# Nanobody edits against a gammaproteobacterial anti-sigma factor antagonist

The site on this anti-sigma factor antagonist from Gammaproteobacteria posed a mixed chemical problem. A binder had to cover a largely hydrophobic helical surface while accommodating the polar and charged groups at its edge, which are costly to strip of water. All structures and outcomes here came from computation, and no affinity was measured.

Target sequence: MNIQTTINRDQSLMRLNGRFDFNSHKTFRETYQQLLDDDSVKEIALDLAQVEYLDSSALGMLLQLKEKADSKRKVIKLKNCSQLARDVLAIANFDKLFEIS

Starting nanobody (VHH): QVQLQESGGGLVQPGGSLRLSCAASGFTFSGYVESWVRQAPGEGREWVSTIIWSGGITYYADSVKGRFTIARDNVKNTLYLLMDSLKSDDTAVYYCARIVLGYLMKVYWGQGTQVTVSS

Computed backbone of the complex, before any changes:
Amino acid sequence: MNIQTTINRDQSLMRLNGRFDFNSHKTFRETYQQLLDDDSVKEIALDLAQVEYLDSSALGMLLQLKEKADSKRKVIKLKNCSQLARDVLAIANFDKLFEIS
Amino acid sequence: QVQLQESGGGLVQPGGSLRLSCAASGFTFSGYVESWVRQAPGEGREWVSTIIWSGGITYYADSVKGRFTIARDNVKNTLYLLMDSLKSDDTAVYYCARIVLGYLMKVYWGQGTQVTVSS
């Protein structure tokens, strides 16, 4: 999985490309940790438009990110979720944890 | 073919405890999410708890936090909901759901088990 990061003022975007699975763990964590440690960043948006595959480890990583972001008072948004991803998130009640668009 | 069967419901007094089970058959892949959902008479479905297989990550509705525990036995392929300190508001049919992830995501539902909390 490749991640492209952009920052505009207090808003950041992580554009995910490829497979969001257990092999993505290190790349995902290292990328979001940089944004969590940046005091100027208040929002981290995840663009899922180019995610071809999503498994249960990806959902766990999203929840871990959410917990860490909450402790630093940062907002997490999920953007461009596929219908399959939306269905999974709704059943797991993630649509009440994340702002999804 | 995945089939889910809930059991363990029944009549219990307020403050009592129950353990619900959800046995799964016909499928062995481990990339999945499991949830408990309940429906009280005349109400819509209410999410109760979710467990994500990778690392045993769990989440609970505020109404059940501290009283209910979701757990999984992978050897038996069985999902559990341990319910303590039961209240009349917990009276409902409890359903389990399994979400199989990947390219062809699919949700499987059980038939439900009745829990009645009454003095």
């Amino acid at each position: 999985m490749n991640i492209q990061t952009t920052i505009n003022r207090d808003q950041s975007l992580m554009r995910l490309n490829g497979r969001f699975d257990f092999n993505s763990h290190k790349t995902f964590r290292e990328t979001y940790q940089q944004l969590l440690d940046d005091d100027s960043v208040k929002e981290i948006a995840l663009d899922l438009a180019q995610v071809e595959y999503l498994d249960s480890s990806a959902l766990g990583m999203l929840l871990q990110l959410k917990e860490k972001a909450d402790s630093k008072r940062k907002v997490i948004k999920l953007k461009n979720c596929s219908q399959l991803a939306r269905d999974v998130l709704a059943i797991a009640n993630f649509d009440k944890l994340f702002e999804i668009s | 073919q995945v089939q889910l069967q809930e059991s363990g419901g029944g009549l219990v007094q307020p403050g009592g405890s129950l353990r619900l089970s959800c046995a799964a058959s016909g499928f062995t892949f481990s990339g999945y999410v499991e949830s408990w959902v309940r429906q009280a008479p005349g109400e819509g479905r209410e999410w109760v708890s979710t467990i994500i297989w990778s690392g045993g990550i769990t989440y609970y509705a505020d109404s059940v936090k501290g009283r209910f525990t979701i757990a999984r036995d992978n050897v038996k392929n069985t999902l559990y909901l341990l319910m303590d300190s039961l209240k009349s508001d917990d009276t409902a049919v409890y359903y389990c759901a399994r979400i199989v992830l990947g390219y062809l995501m699919k949700v499987y539902w059980g038939q439900g088990t009745q829990v009645t909390v009454s003095s």

Numbering is sequential along each chain, and residues belong to the binder unless marked as the target's. Each trial was made on, and compared with, the best design so far, called the reference.

## Trial 1: Met105 to Trp

Tryptophan in place of Met105 seemed favorable to predicted binding. The CDR3 methionine had rested against target Leu84, Ala85 and Val88. The larger indole kept those contacts and added target Leu54 and Leu89, probably burying more hydrophobic surface. Although Leu101 lost contact with target Ser56, this variant became the reference.

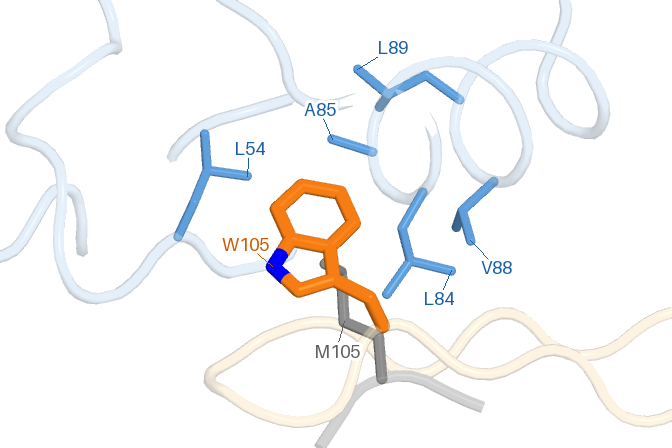
Tryptophan (orange) in place of Met105 (gray), with target Leu54, Leu84, Ala85, Val88 and Leu89 (blue). Throughout, dashed lines are the polar contacts of just the one model drawn; some don't hold up in repeat predictions, and the text doesn't count them.

## Trial 2: Gly31 to Ile, Gly102 to Asn, Tyr103 to Thr

With isoleucine in place of Gly31, asparagine in place of Gly102 and threonine in place of Tyr103, predicted affinity fell sharply. No reliable pose emerged. Gly31 had only grazed target Ser56, but Gly102 had hydrogen-bonded backbone to backbone with target Leu54. Tyr103 had bonded to target Arg19 and lain against target Glu52 and Tyr53. Disturbing that CDR3 pair was a plausible cause.

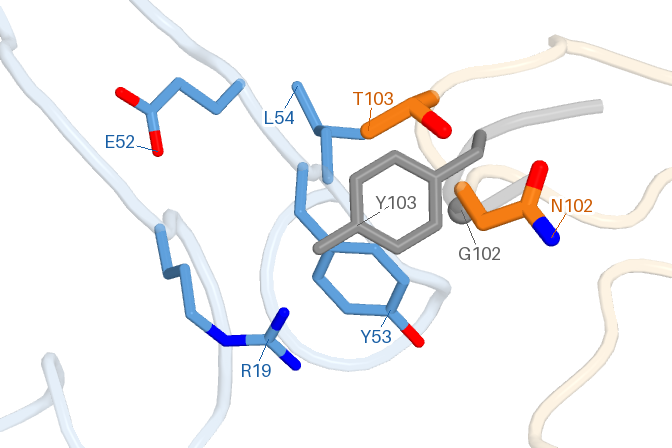
Asparagine in place of Gly102 and threonine in place of Tyr103, with target Arg19, Tyr53 and Leu54.

## Trial 3: Ser35 to Gly

The binder was given glycine in place of Ser35, and its modelled grip loosened greatly. The serine had hydrogen-bonded to the backbone of target Ile91. Glycine has no hydroxyl and is more flexible, either of which might explain why the variant could not be placed with confidence.

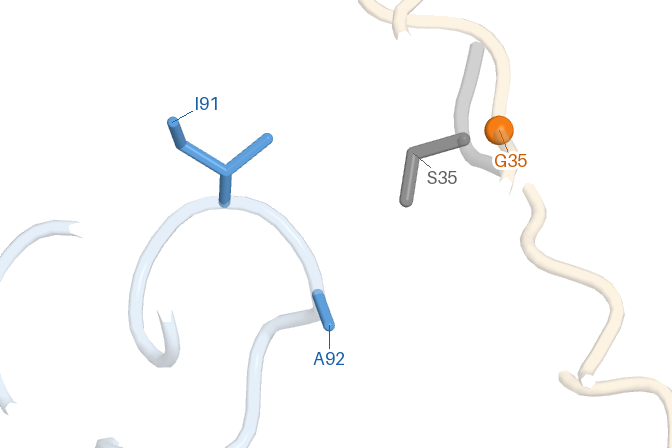
Glycine in place of Ser35, laid onto the reference pose beside target Ile91 and Ala92.

## Trial 4: Val33 to Ile, Trp105 to Tyr

Isoleucine in place of Val33, with tyrosine in place of Trp105, was annotated as reducing predicted affinity. Tyrosine lost the indole's contacts with target Leu54 and Leu89. Where valine had made only light contact, Ile33 met target Ser56, Leu59, Gly60 and Leu63. However, the pose shifted and Thr50 and Ile52 lost packing, so CDR1 apparently gained at CDR2's expense.

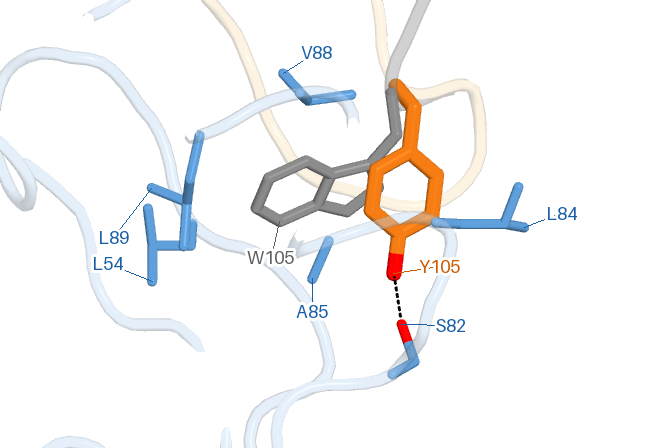
Tyrosine in place of Trp105, with target Leu54, Leu84, Val88 and Leu89.

## Trial 5: Ser54 to Arg, Leu101 to Tyr

The predicted outcome of arginine in place of Ser54 and tyrosine in place of Leu101 was a large loss of engagement. Ser54 had skimmed target Ser56 and Ser57, while Leu101 had fitted against target Leu54, Asp55 and Leu59. Either bulkier replacement may have crowded this stretch, but there was no dependable pose to check.

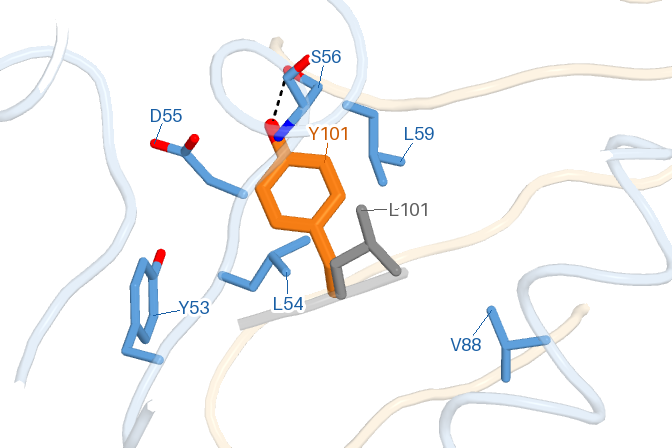
Tyrosine in place of Leu101, with target Leu54, Asp55 and Leu59.

## Trial 6: Ile52 to Met

Computed scoring put methionine in place of Ile52 far below the reference. The CDR2 isoleucine had contacted target Ser56, Leu59 and Leu63, and the variant's placement was uncertain. Since both residues are hydrophobic, isoleucine's compact, branched shape probably mattered.

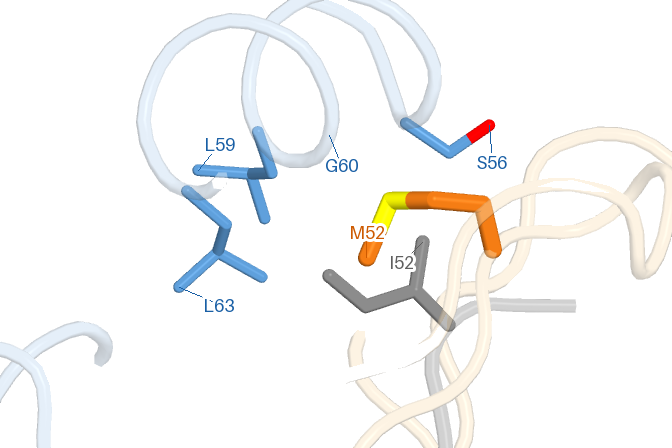
Methionine in place of Ile52, with target Ser56, Leu59 and Leu63.

## Trial 7: Tyr59 to Val

Valine in place of Tyr59 appeared highly unfavorable to predicted binding. The tyrosine had lain against target Leu63 and Leu97 and hydrogen-bonded to the backbone of target Ala92. No convincing complex resulted, perhaps because valine offers neither the ring nor the hydroxyl.

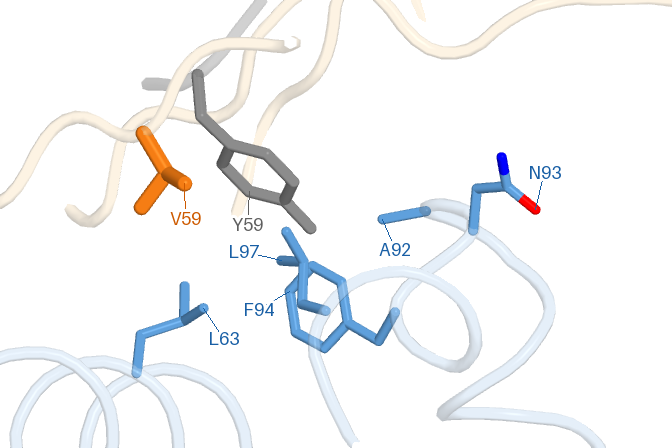
Valine in place of Tyr59, with target Leu63, Ala92 and Leu97.

## Trial 8: Gly31 to Asp, Ile57 to Tyr, Trp105 to Met

With aspartate in place of Gly31, tyrosine in place of Ile57 and methionine in place of Trp105, predicted affinity climbed steeply. Asp31 hydrogen-bonded to both the side chain and backbone of target Ser56, despite the like charge of nearby target Asp55. Tyr57 kept isoleucine's contact with target Gly60 and added target Leu63, while Met105 retained only target Ala85 and Val88.

Because tryptophan had outranked methionine earlier, the gain probably came from position 31, position 57 or both. All three edits entered the reference.

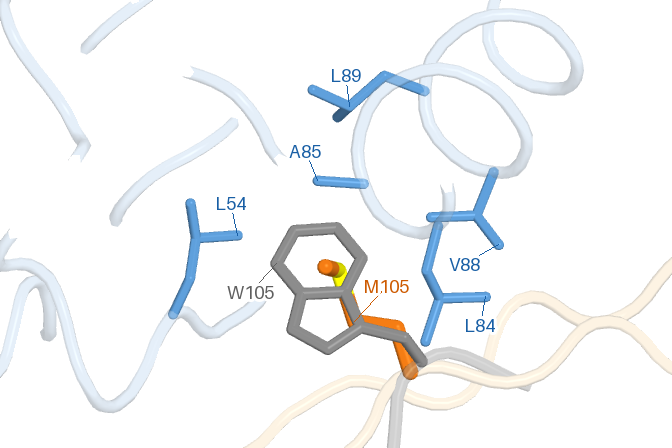
Methionine in place of Trp105, with target Leu54, Ala85, Val88 and Leu89.

## Trial 9: Tyr59 to Ile, Met105 to Ile, Lys106 to Trp

The binder received isoleucine in place of both Tyr59 and Met105, and tryptophan in place of Lys106. Its predicted hold weakened greatly, and no trustworthy pose remained. Lys106 had lacked a stable partner, and Met105 had touched target Ala85 and Val88. Losing Tyr59 and its bond to target Ala92 may have sufficed, given trial 7.

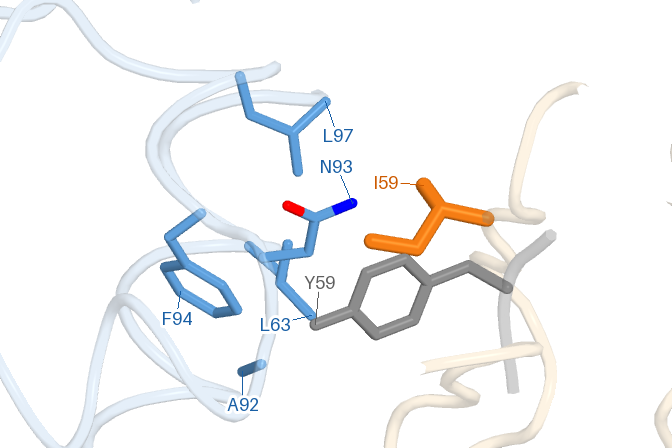
Isoleucine in place of Tyr59, with target Leu63, Ala92 and Leu97.

## Trial 10: Gly55 to Val, Leu104 to Ser

Valine in place of Gly55, with serine in place of Leu104, was predicted to be affinity-enhancing. Unlike glycine, Val55 reached target Ser57, although Tyr57 let go of target Gly60. Neither residue at position 104 held a lasting contact. The new packing may have helped, but the edits were not separated, and both were carried forward.

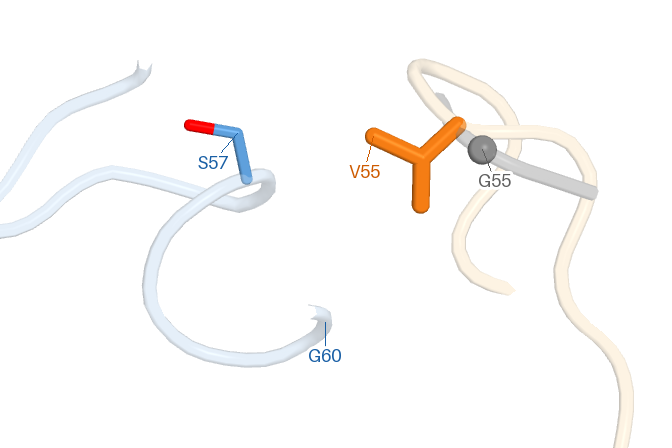
Valine in place of Gly55, with target Ser57 and Gly60.

## Trial 11: Tyr57 to Val

The computed outcome of valine in place of Tyr57 was essentially no change in engagement. Valine only brushed target Leu63, where the ring had packed, and Val107 lost target Val88. The ring thus seemed dispensable here, pointing indirectly to Asp31 in trial 8. The reference kept Tyr57.

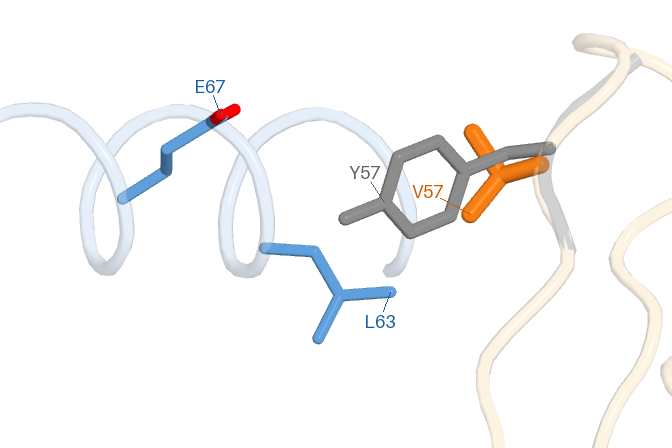
Valine in place of Tyr57, with target Leu63 and Glu67.

## Trial 12: Tyr32 to Asn, Ser35 to Leu, Ser54 to His

Asparagine in place of Tyr32, leucine in place of Ser35 and histidine in place of Ser54 together scored far below the reference in prediction. Position 32 remained peripheral. Leu35 still touched target Ile91 but lost the bond to its backbone, and His54 lost serine's bond to target Ser56. Those missing hydrogen bonds, with reduced packing by Val33 and Trp47, likely contributed.

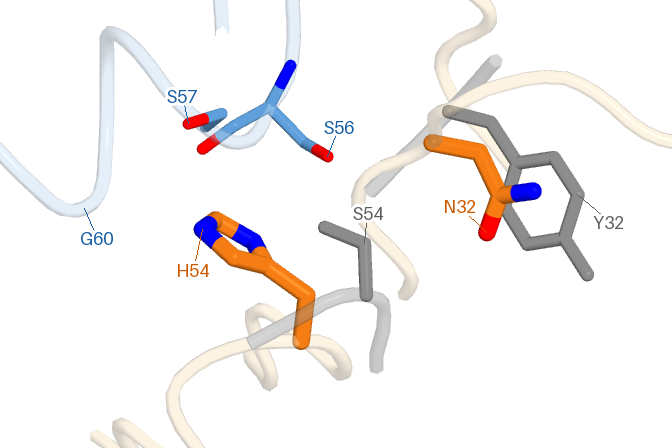
Histidine in place of Ser54 and asparagine in place of Tyr32, with target Ser56, Ser57 and Gly60.

## Trial 13: Thr50 to Trp, Tyr103 to His, Met105 to Phe

Tryptophan in place of Thr50, histidine in place of Tyr103 and phenylalanine in place of Met105 seemed strongly unfavorable to modelled binding. Trp50 gained packing against target Leu63, Ala92 and Phe94, while Phe105 left target Leu54, Ala85 and Leu89 for target Asp87 and Ile91. His103 lacked the bond to target Arg19, and Ser35 lost target Ile91. The added aromatic surface apparently could not compensate.

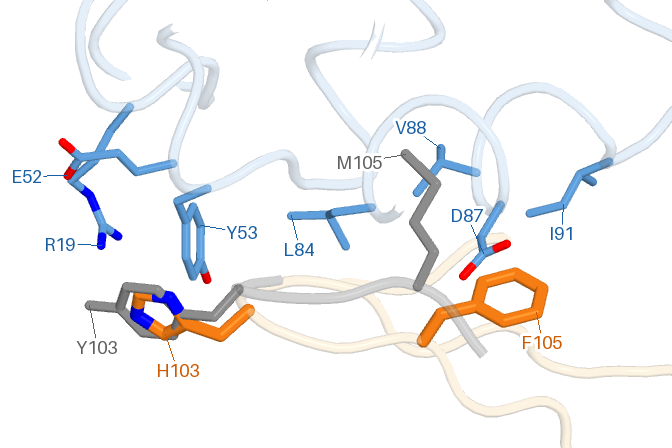
Phenylalanine in place of Met105 and histidine in place of Tyr103, with target Arg19, Tyr53, Asp87 and Val88.

## Trial 14: Tyr59 to Trp, Ile99 to Trp

Where tryptophan stood in place of both Tyr59 and Ile99, expected affinity dropped steeply. Trp59 touched target Leu97 but gave up target Leu63 and the bond to target Ala92. Trp99 kept target Ile91 but lost target Val88. Ser35 also lost its hydrogen bond, suggesting that the large rings prevented a close fit.

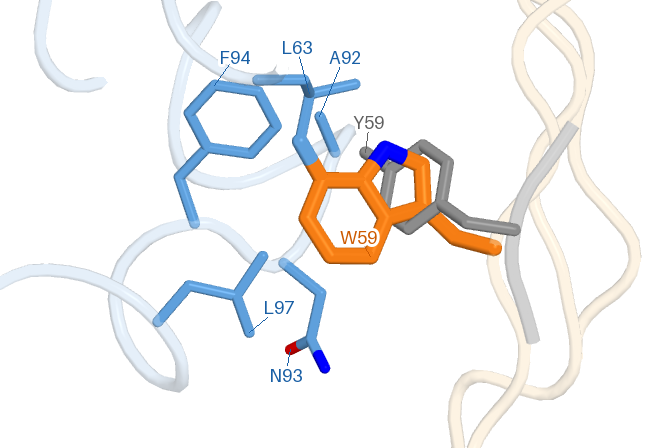
Tryptophan in place of Tyr59, with target Leu63, Ala92 and Leu97.

## Trial 15: Met105 to Pro

The binder was altered by proline in place of Met105, which loosened its predicted grip. In this reference, methionine had reached target Leu54, Ala85, Val88 and Leu89, whereas proline met only target Val88. Its short ring probably underfilled the patch and may have constrained the loop.

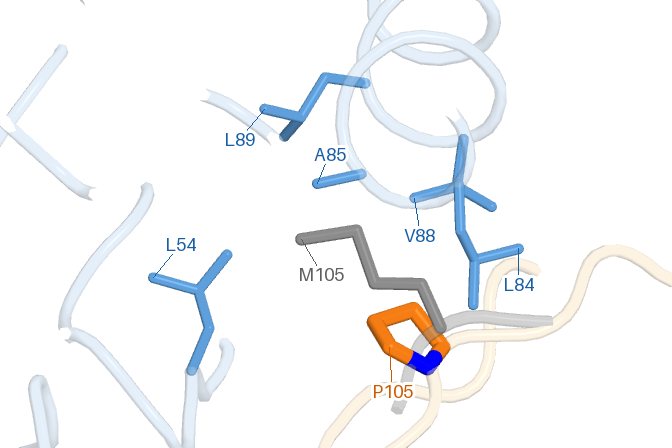
Proline in place of Met105, with target Leu54, Ala85, Val88 and Leu89.

## Trial 16: Ser35 to Trp, Tyr103 to Lys

The prediction marked tryptophan in place of Ser35, with lysine in place of Tyr103, as strongly affinity-reducing. Trp35 lay against target Ile91 and Ala92 without serine's hydrogen bond, and Tyr59 lost its own. Lys103 kept neither of tyrosine's partners, target Arg19 and Tyr53, possibly because the arginine repelled it.

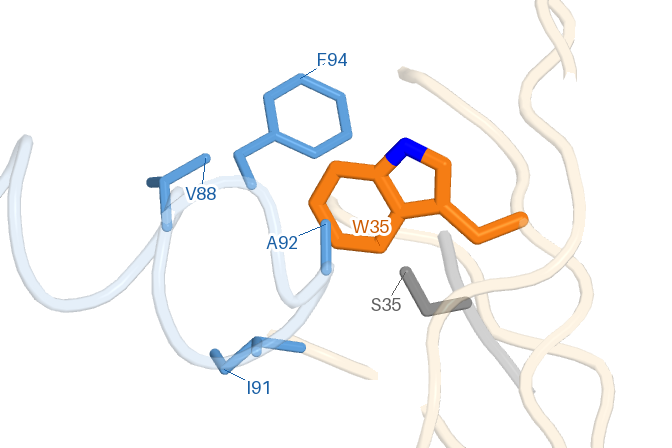
Tryptophan in place of Ser35, with target Ile91 and Ala92.

## Trial 17: Val33 to Thr, Thr50 to Asp, Ile52 to Arg

The result of threonine in place of Val33, aspartate in place of Thr50 and arginine in place of Ile52 was a large predicted loss. Val33 and Ile52 had covered target Ser56 and Leu59, with Thr50 just reaching target Ile91 and Ala92. Burying polar or charged groups on this mostly nonpolar surface was probably costly, though no credible pose was available.

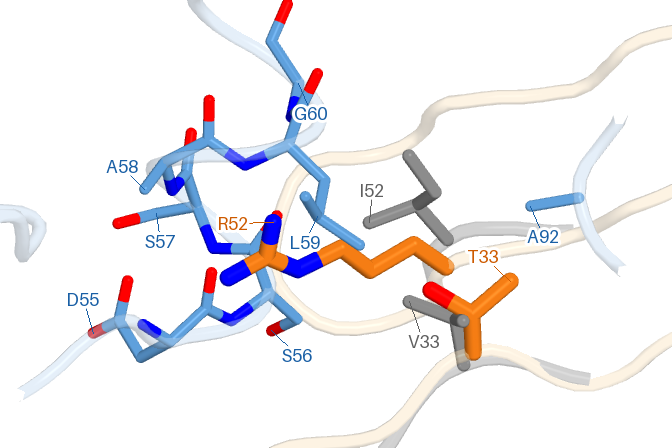
Arginine in place of Ile52 and threonine in place of Val33, laid onto the reference pose beside target Ser56 and Leu59.

## Trial 18: Ile52 to Thr, Tyr59 to Ile, Ile99 to Met

Computed scoring put threonine in place of Ile52, isoleucine in place of Tyr59 and methionine in place of Ile99 far below the reference. Thr52 lost target Leu59, and Ile59 kept target Leu63 without the bond to target Ala92. Met99 added packing on target Ala92, but this and other gains apparently fell short of the CDR2 losses.

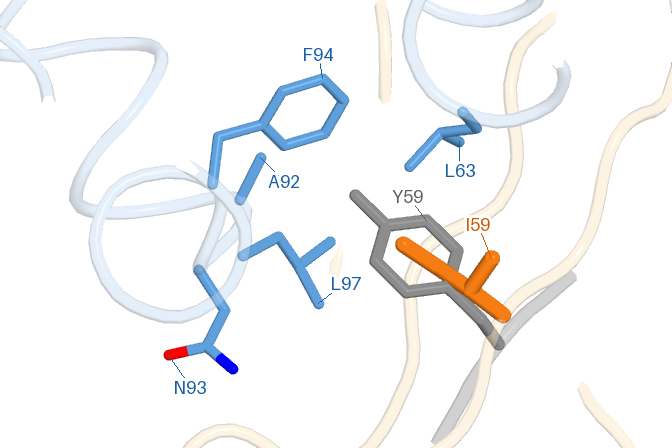
Isoleucine in place of Tyr59, with target Leu63 and Ala92.

## The final design and what the target wanted

The best design came from trial 10 and was predicted to bind far better than the start. It carried Asp31, Val55, Tyr57 and Ser104, with methionine back at position 105.

Final sequence: QVQLQESGGGLVQPGGSLRLSCAASGFTFSDYVESWVRQAPGEGREWVSTIIWSVGYTYYADSVKGRFTIARDNVKNTLYLLMDSLKSDDTAVYYCARIVLGYSMKVYWGQGTQVTVSS

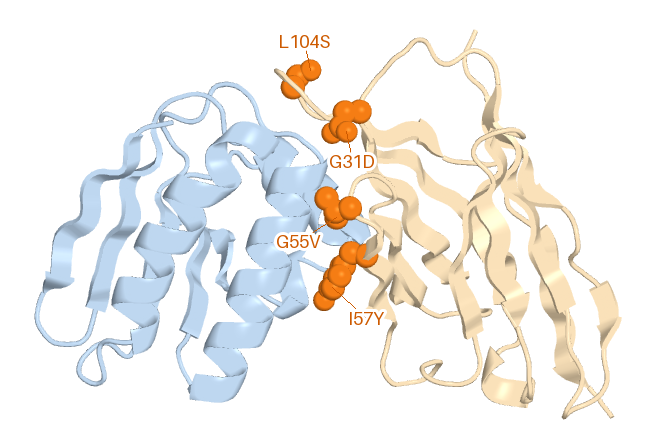
The final complex, with the target pale blue, the binder pale orange and side chains that differ from the start as orange spheres.

The predictions favored closely fitted hydrophobic packing held by hydrogen bonds. Single edits supported serine at 35 and tyrosine at 59, bonded to the target backbone at Ile91 and Ala92, and branched isoleucine at 52 against target Leu59. Position 105 suited a long hydrophobic side chain. Tryptophan beat methionine there in the starting design but was not tried in the final one. Position 57 accepted either tyrosine or valine.

Combined edits gave less certain support to Asp31 and Ser54 bonding to target Ser56, aliphatic residues at 33, 99 and 101, glycine at 102, and tyrosine at 103 facing target Arg19. The predictions favored avoiding extra bulk at 35, 50, 99 and 101, charge at 50 and 52, and new packing bought at the cost of existing hydrogen bonds.